Researcher: The target is DUF4160 domain-containing protein from Cyanophyceae, and the binder is a nanobody. Residues are numbered sequentially along each chain.
Target sequence: MPTILYIRGWRLFFYSNEGTEPIHIHAQKAEKDCKYWLNVASYEIQEAYSYNMSGKDTREVRKIILQNFDDIVEEWERVFGGQ
Starting binder: QVQLVESGGGSVQAGGSLRLSCAASGNISRILFMGWFRQAPGKEREGVAALLTRWGITYYADSVKGRFTVSLDNAKNTVYLQMNSLKPEDTALYYCAATTKFRRNLALDPDFYKYWGQGTQVTVSA

Backbone model:
Amino acid sequence: MPTILYIRGWRLFFYSNEGTEPIHIHAQKAEKDCKYWLNVASYEIQEAYSYNMSGKDTREVRKIILQNFDDIVEEWERVFGGQ
Amino acid sequence: QVQLVESGGGSVQAGGSLRLSCAASGNISRILFMGWFRQAPGKEREGVAALLTRWGITYYADSVKGRFTVSLDNAKNTVYLQMNSLKPEDTALYYCAATTKFRRNLALDPDFYKYWGQGTQVTVSA
């Protein structure tokens, strides 16, 4: 599961076996862990789950995901969309 | 490699309609945008309409909104441009283009697109 982005201590990545799920991104920083669904049509994200995250952590990771939304979509399609 | 072949160009009087087609072949499974571009003599190539292939989201230049419609037939891997209420200013060589990149704010930017067809001429007489 290679890192797609590493920003401000957050590692953003996909698991290689989740390509049949709706488009999403995992983010980890130390013991902090979360997953977000991406809605490409609306340019919105929805939390799937989080662990060990403060309100500040959540605001930071959401900002990072949204700022990099297009890169995340492109990489998802590069890895999984050819099937 | 992706090949794009346009058809449907021709001559029409102002107010008329034309439908352009762009058949895509080759390694097309990774294409994320397909678009239509045009170039009039002495002018730079400009974006006309584009479509996100997986989500059906469309983009139009202001000059063609309400008159042109882009659509995709997934079964035929063919993108269409329906051009209604044509004006002499629409006279140009029209190109189909495709890209595997994703940048929504660049949908009508010709530099964003990697694969190009040969072009089909549209001529609108007054």
Structures and binding effects alike are computed predictions here, not laboratory measurements.

Researcher: The first trial pairs p.Trp55Asp in the binder's CDR2 with p.Arg104Ile in its CDR3. Trp55 packs against the target's Val40 and Glu77. Arg104 packs on the target's Tyr43 and forms a salt bridge with Asp70, where its backbone also hydrogen-bonds. Choose one label for the pair: beneficial, detrimental, or neutral.

Modeller: Detrimental, by a large predicted margin, so the starting design remains the running best. Neither new side chain settles into a reliable modelled position. Asp55 probably suffers from bringing negative charge towards Glu77, while Ile104 cannot pair with Asp70. The trial doesn't separate the two losses.

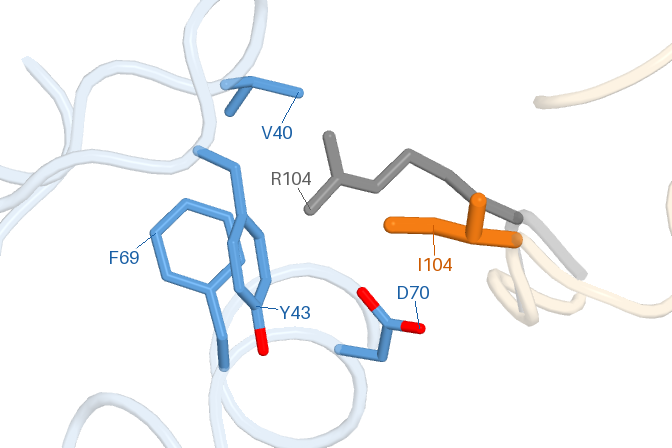
p.Arg104Ile laid onto the earlier design's pose, with the old side chain gray, the new one orange, and the target's Val40, Tyr43, Phe69 and Asp70 blue. Dashes in these pictures mark polar contacts in a single prediction; the description keeps to bonds found in a majority of the models.

Researcher: Next come p.Ser29Leu in CDR1 and p.Phe102His in CDR3. Ser29 only grazes the target's Gly81 and Gly82. Phe102 packs on the target's Val40, Asp70, Val73 and Glu74, and its backbone hydrogen-bonds to Glu74. Rate the pair as positive, negative, or null for affinity.

Modeller: Negative, most likely, and strongly so; the running best is unchanged. The model places neither replacement with confidence. Histidine is more polar than phenylalanine, which may suit the Val40 and Val73 surface poorly, but Leu29 could also contribute.

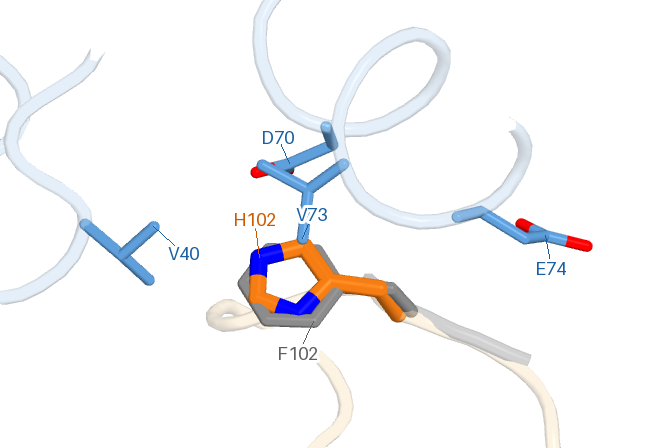
p.Phe102His beside the target's Val40, Asp70, Val73 and Glu74.

Researcher: Would you be able to tell me whether p.Phe102Asn alone damages the interface? The residue it replaces is that same phenylalanine, resting on the target's two valines and two acidic residues.

Modeller: Yes, binding likely suffers, and the running best stays as it is. Asn102 has no dependable modelled position. Being small and polar, it probably cannot replace the broad nonpolar surface that phenylalanine offers the target's valines.

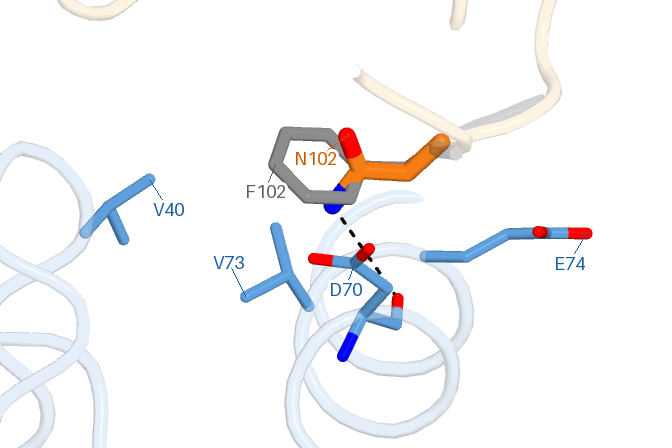
p.Phe102Asn with the target's Val40, Asp70, Val73 and Glu74.

Researcher: The same position now takes p.Phe102Pro, again giving up the phenylalanine packed over Val40, Asp70, Val73 and Glu74 of the target. Will the target be bound less tightly?

Modeller: Yes, much less tightly, according to the prediction; the running best holds its place. Pro102 isn't placed reliably either. Proline is nonpolar but smaller than phenylalanine and not aromatic, so lost size and aromatic surface are a plausible cause.

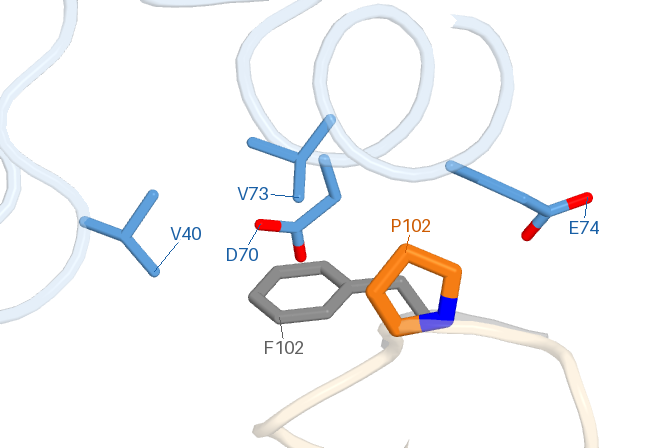
p.Phe102Pro laid onto the earlier design's pose, near the target's Val40, Asp70, Val73 and Glu74.

Researcher: Next door in CDR3, Arg103 forms salt bridges with the target's Asp71 and Glu74. Choose one label for p.Arg103Lys: beneficial, detrimental, or neutral.

Modeller: Neutral, as far as the model can tell, so the mutation isn't carried forward. Lys103 makes only light contact with the target's Asp70 and Asp71, and the clear salt bridges disappear. Keeping a positive charge near this acidic patch may be enough to offset that loss.

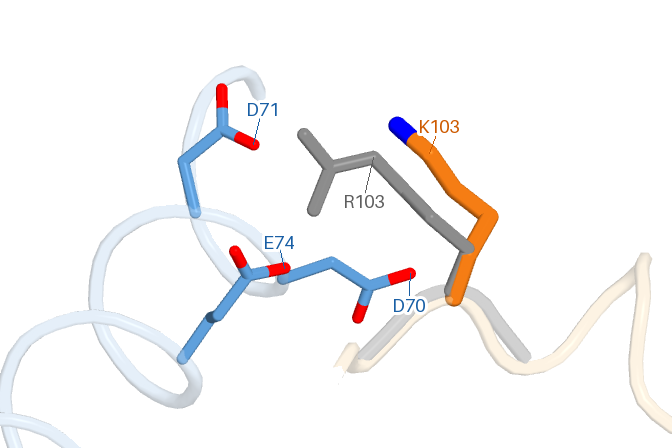
p.Arg103Lys beside the target's Asp70, Asp71 and Glu74.

Researcher: Back in CDR1, Ser29 lies at the edge of the interface, lightly touching the target's Gly81 and Gly82. Rate p.Ser29Asn as positive, negative, or null for affinity.

Modeller: Null, most likely, and the running best is kept. Asn29 makes the same slight contact with both glycines. The binder's Arg30 now sits close to the target's Arg78, a pairing of like charges, but with no clear predicted cost. One small polar residue replaces another, which probably explains the small effect.

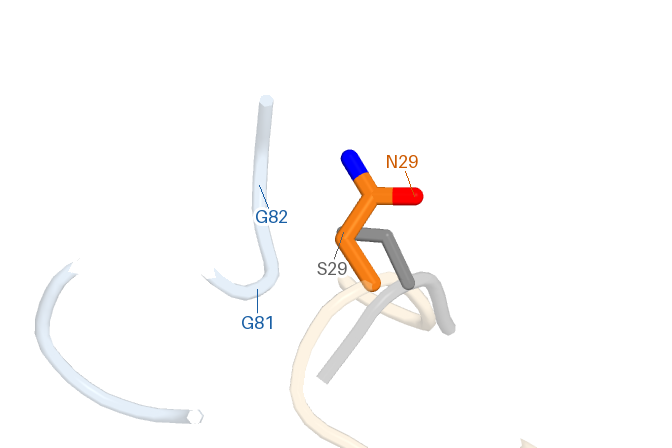
p.Ser29Asn near the target's Gly81 and Gly82.

Researcher: Leu32, also in CDR1, packs against the target's Glu77. Would you be able to tell me whether p.Leu32Trp damages the interface?

Modeller: Yes, binding likely suffers badly, and the running best survives. No trustworthy position emerges for Trp32. Tryptophan is much larger than leucine, so the site may lack room for it.

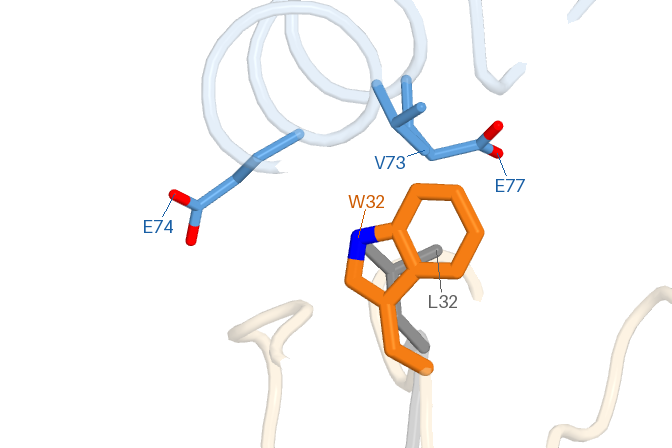
p.Leu32Trp with the target's Val73, Glu74 and Glu77.

Researcher: In CDR3, Lys101 has only slight contact with the target's Glu74. Will the target be bound less tightly after p.Lys101Arg?

Modeller: No, more tightly, by a plain predicted margin. The mutation is carried forward, and the design with Arg101 becomes the running best. Arg101 still only brushes Glu74. Positive charge is preserved near an acidic residue, but the contacts don't explain the gain.

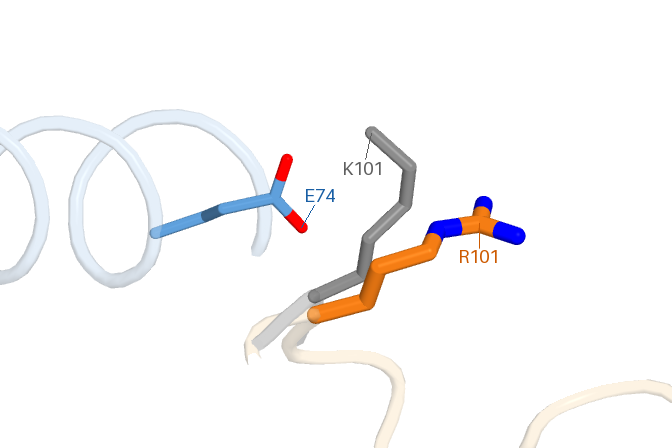
p.Lys101Arg beside the target's Glu74.

Researcher: On this new background, Leu32 still packs on the target's Glu77. Choose one label for p.Leu32Arg: beneficial, detrimental, or neutral.

Modeller: Detrimental, with a large predicted loss; Leu32 stays in the running best. Arg32 has no confident placement. Opposite charge near Glu77 evidently doesn't rescue the model, perhaps because a long, charged side chain fits poorly where a compact nonpolar one sat.

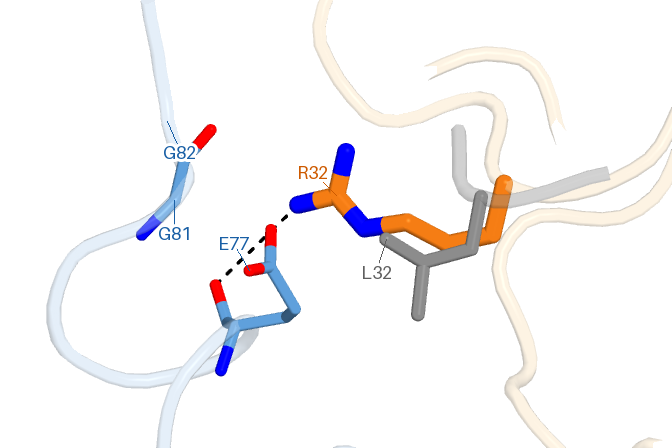
p.Leu32Arg near the target's Glu77, Gly81 and Gly82.

Researcher: Trp55 in CDR2 still covers the target's Val40 and Glu77. Rate p.Trp55Val as positive, negative, or null for affinity.

Modeller: Negative, most likely, so the running best keeps its tryptophan. Val55 holds no lasting contact with the target in the model. Its short side chain probably reaches too little of the surface that tryptophan covers.

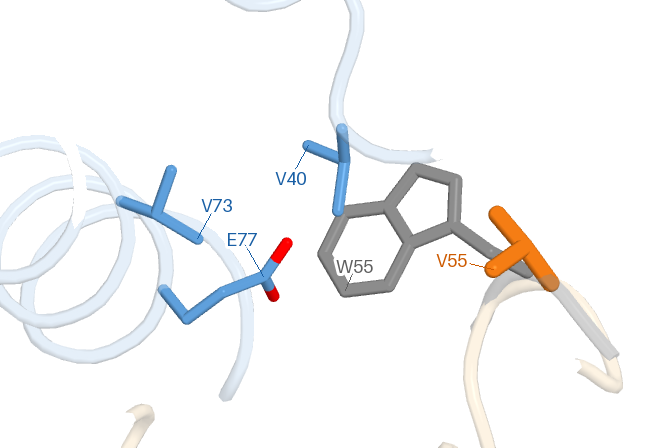
p.Trp55Val with the target's Val40, Val73 and Glu77.

Researcher: Would you be able to tell me whether p.Trp55Met, replacing the same tryptophan over Val40 and Glu77, damages the interface between binder and target?

Modeller: No, binding likely holds at about the same level, and the running best is retained. Met55 packs on the target's Ile23, Val40 and Glu77. Elsewhere, the binder's Leu32 gains packing on Glu74, Ile57 on Val40, and Arg103 on Asp70. Methionine's longer nonpolar side chain may make up for the lost aromatic ring.

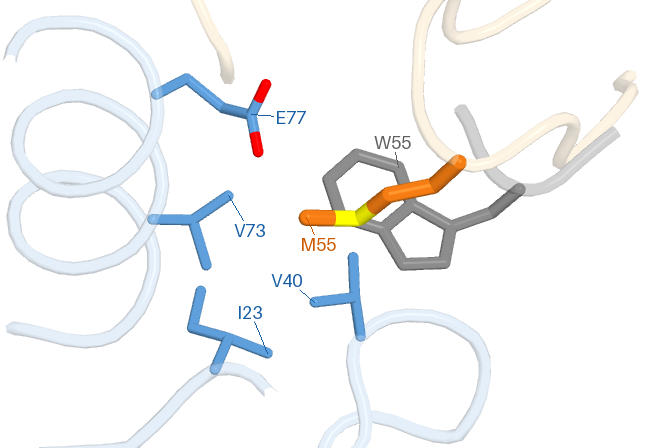
p.Trp55Met beside the target's Ile23, Val40, Val73 and Glu77.

Researcher: This trial joins p.Arg54Lys in CDR2 to p.Phe102Leu in CDR3. Arg54 packs on the target's Glu77 and Gly81, forms a salt bridge with Glu77, and hydrogen-bonds to Gly81's backbone. Phe102 keeps its packing on Val40, Asp70, Val73 and Glu74, plus its backbone bond to Glu74. Will the target be bound less tightly?

Modeller: Yes, less tightly, on the predicted ranking; neither mutation enters the running best. Lys54 keeps the Glu77 salt bridge and packing but loses Gly81. Leu102 keeps the backbone bond and packs only on Asp70 and Val73. New packing by the binder's Trp55 on Val73, and new contacts from Arg104 to Val40, don't compensate. Leucine's smaller, non-aromatic side chain may matter, but the pair cannot assign blame.

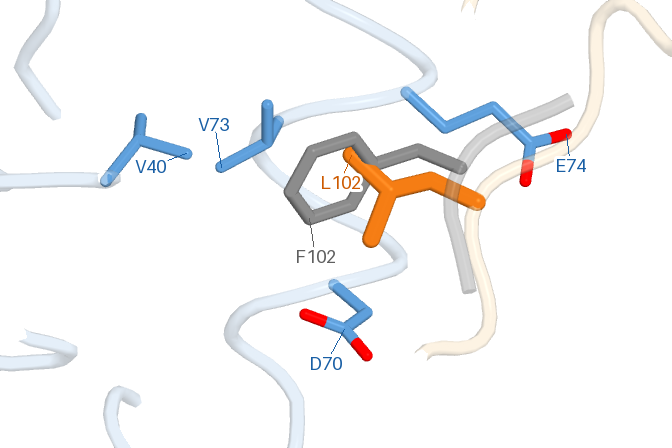
p.Phe102Leu near the target's Val40, Asp70, Val73 and Glu74.

Researcher: Arg54 now changes alone, giving up the same salt bridge to Glu77 and contacts with Gly81. Choose one label for p.Arg54Tyr: beneficial, detrimental, or neutral.

Modeller: Detrimental, and heavily so in the prediction; the running best keeps Arg54. Tyr54 finds no reliable modelled position. Tyrosine lacks the positive charge that pairs with Glu77, which probably accounts for at least part of the loss.

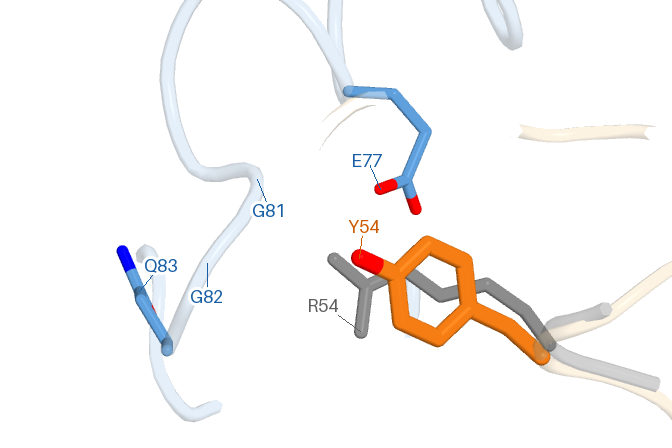
p.Arg54Tyr with the target's Glu77, Gly81, Gly82 and Gln83.

Researcher: p.Ser29Asn returns, this time with Arg101 in the background. Ser29 again only skims the target's Gly81 and Gly82. Rate it as positive, negative, or null for affinity.

Modeller: Null, most likely, and the running best doesn't change. Asn29 lightly touches Gly82 alone. As before, exchanging small polar residues at the rim probably alters too little to register.

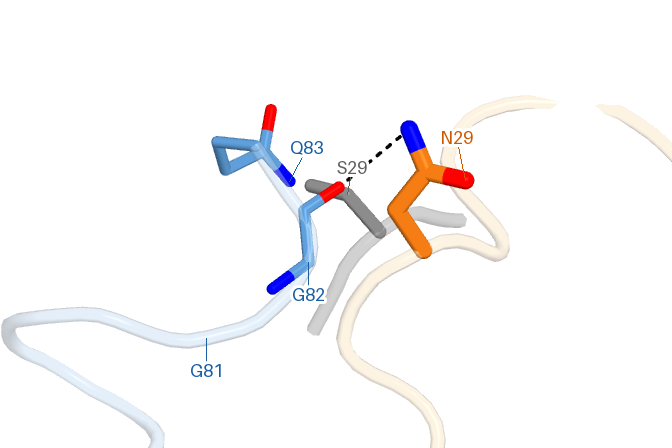
p.Ser29Asn beside the target's Gly81, Gly82 and Gln83.

Researcher: Two CDR2 mutations come together: p.Leu52Ala and p.Trp55Tyr. Leu52 has no lasting contact with the target, while Trp55 packs on Val40 and Glu77. Would you be able to tell me whether the pair damages the interface?

Modeller: No, it likely benefits binding, and by a large margin. Both mutations join Arg101 in the new running best. Ala52 still makes no steady contact. Tyr55 packs on the target's Val40, Val73 and Glu77 and hydrogen-bonds to Glu77. The binder's Ile57 gains packing on Val40, and Arg104 on Asp70, although Arg30 loses its bond to Arg78's backbone. Tyrosine's mix of aromatic surface and polarity plausibly suits this site, but Ala52's share is unresolved.

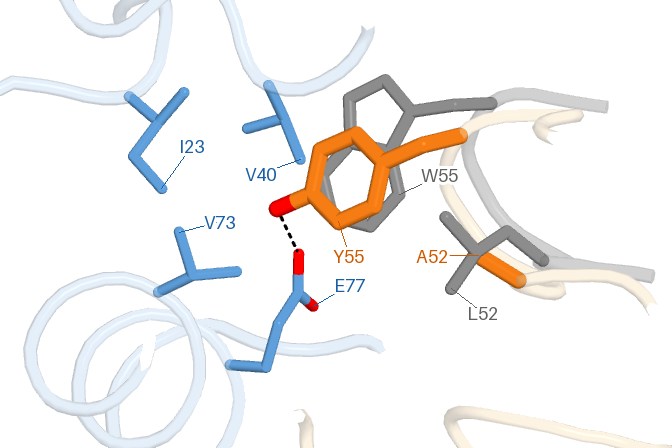
p.Trp55Tyr and p.Leu52Ala with the target's Ile23, Val40, Val73 and Glu77.

Researcher: Now p.Ser29Gln joins p.Arg103Tyr. Ser29 grazes the target's Gly82, and Arg103 forms salt bridges with Asp71 and Glu74. Will the target be bound less tightly?

Modeller: Yes, less tightly, the model suggests, so the running best stands. Gln29 barely reaches Gly81 and Gly82. Tyr103 packs on Asp70 and Asp71 and hydrogen-bonds to Asp71, but carries no positive charge for this acidic patch, a likely weakness. The binder's Arg54 also loses packing on Glu77, and Arg104 on Asp70. The two mutations' effects remain entangled.

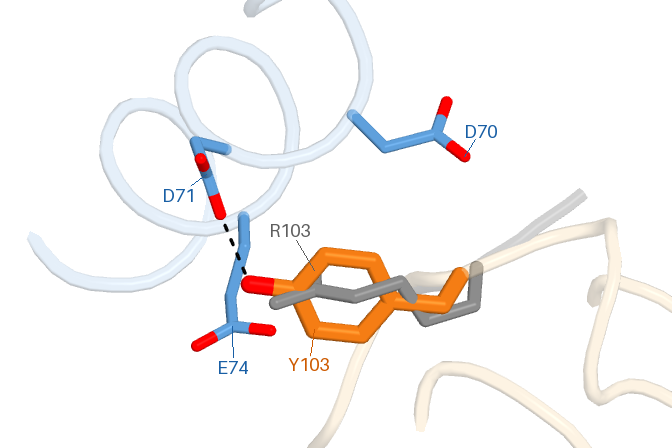
p.Arg103Tyr near the target's Asp70, Asp71 and Glu74.

Researcher: Choose one label for p.Tyr55Val with p.Arg103His: beneficial, detrimental, or neutral. Tyr55 packs on the target's Val40, Val73 and Glu77 and hydrogen-bonds to Glu77; Arg103 bridges Asp71 and Glu74.

Modeller: Detrimental, with a large predicted drop, and the running best is untouched. Val55 retains only Val40, and His103 merely brushes Asp70. The binder's Arg104 also loses its backbone bond to Asp70. Valine's smaller surface and histidine's weaker positive character are both plausible causes, not separable here.

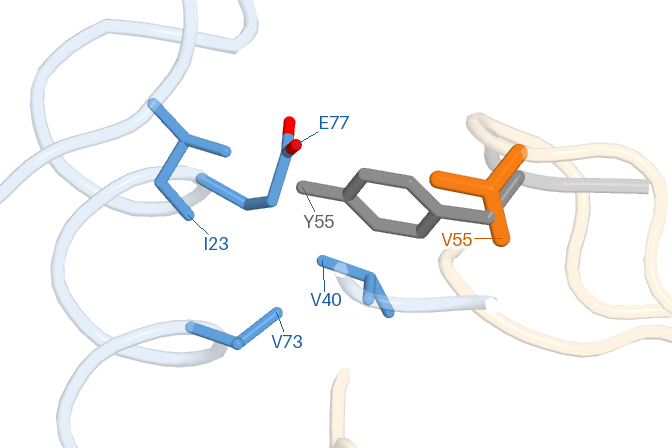
p.Tyr55Val beside the target's Ile23, Val40, Val73 and Glu77.

Researcher: p.Leu32Ile is tested together with p.Arg103His. Leu32 packs on the target's Glu77, and Arg103 holds its salt bridges to Asp71 and Glu74. Rate the pair as positive, negative, or null for affinity.

Modeller: Negative, most likely, and by a wide margin; neither mutation is kept. Ile32 still packs on Glu77, whereas His103 only lightly touches Asp70. Losing the salt bridges is the likelier cause, though isoleucine isn't cleared.

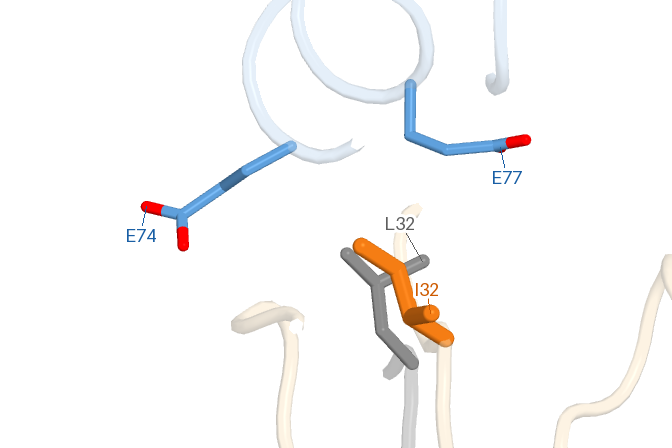
p.Leu32Ile with the target's Glu74 and Glu77.

Researcher: Which design stands as the overall best?

Modeller: The one combining p.Lys101Arg, p.Leu52Ala and p.Trp55Tyr, predicted to bind far better than the start.
Final binder: QVQLVESGGGSVQAGGSLRLSCAASGNISRILFMGWFRQAPGKEREGVAALATRYGITYYADSVKGRFTVSLDNAKNTVYLQMNSLKPEDTALYYCAATTRFRRNLALDPDFYKYWGQGTQVTVSA

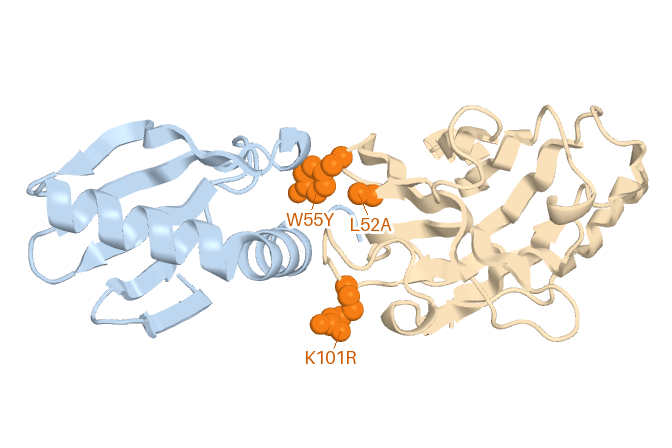
The whole final complex, with the target pale blue, the binder pale orange, and the side chains changed by p.Leu52Ala, p.Trp55Tyr and p.Lys101Arg as orange spheres.

Researcher: What does this target want from a binder?

Modeller: The predictions favor an aromatic, nonpolar residue at 102, over the target's Val40 and Val73; every replacement tried there accompanies a loss, including asparagine and proline alone. Position 55 favors a side chain with reach: tyrosine appears in the best design, methionine matches tryptophan, and valine alone falls short. Tyrosine's own contribution stays uncertain because Ala52 arrives with it.

Around the target's acidic residues, positive charge is favored. Arg54 pairs with Glu77, and tyrosine there is strongly disfavored. Position 103 tolerates lysine, while tyrosine and histidine appear only in losing pairs. Arg104 pairs with Asp70, but its one replacement is also in a pair. Arg101 helps for reasons the contacts leave open.

Leu32 is best left alone: tryptophan and arginine are both costly, and isoleucine is untested by itself. Position 29 accepts serine or asparagine with little difference. The things to avoid are small or polar substitutes at 102, short ones at 55, and loss of positive charge at 54 and probably 103.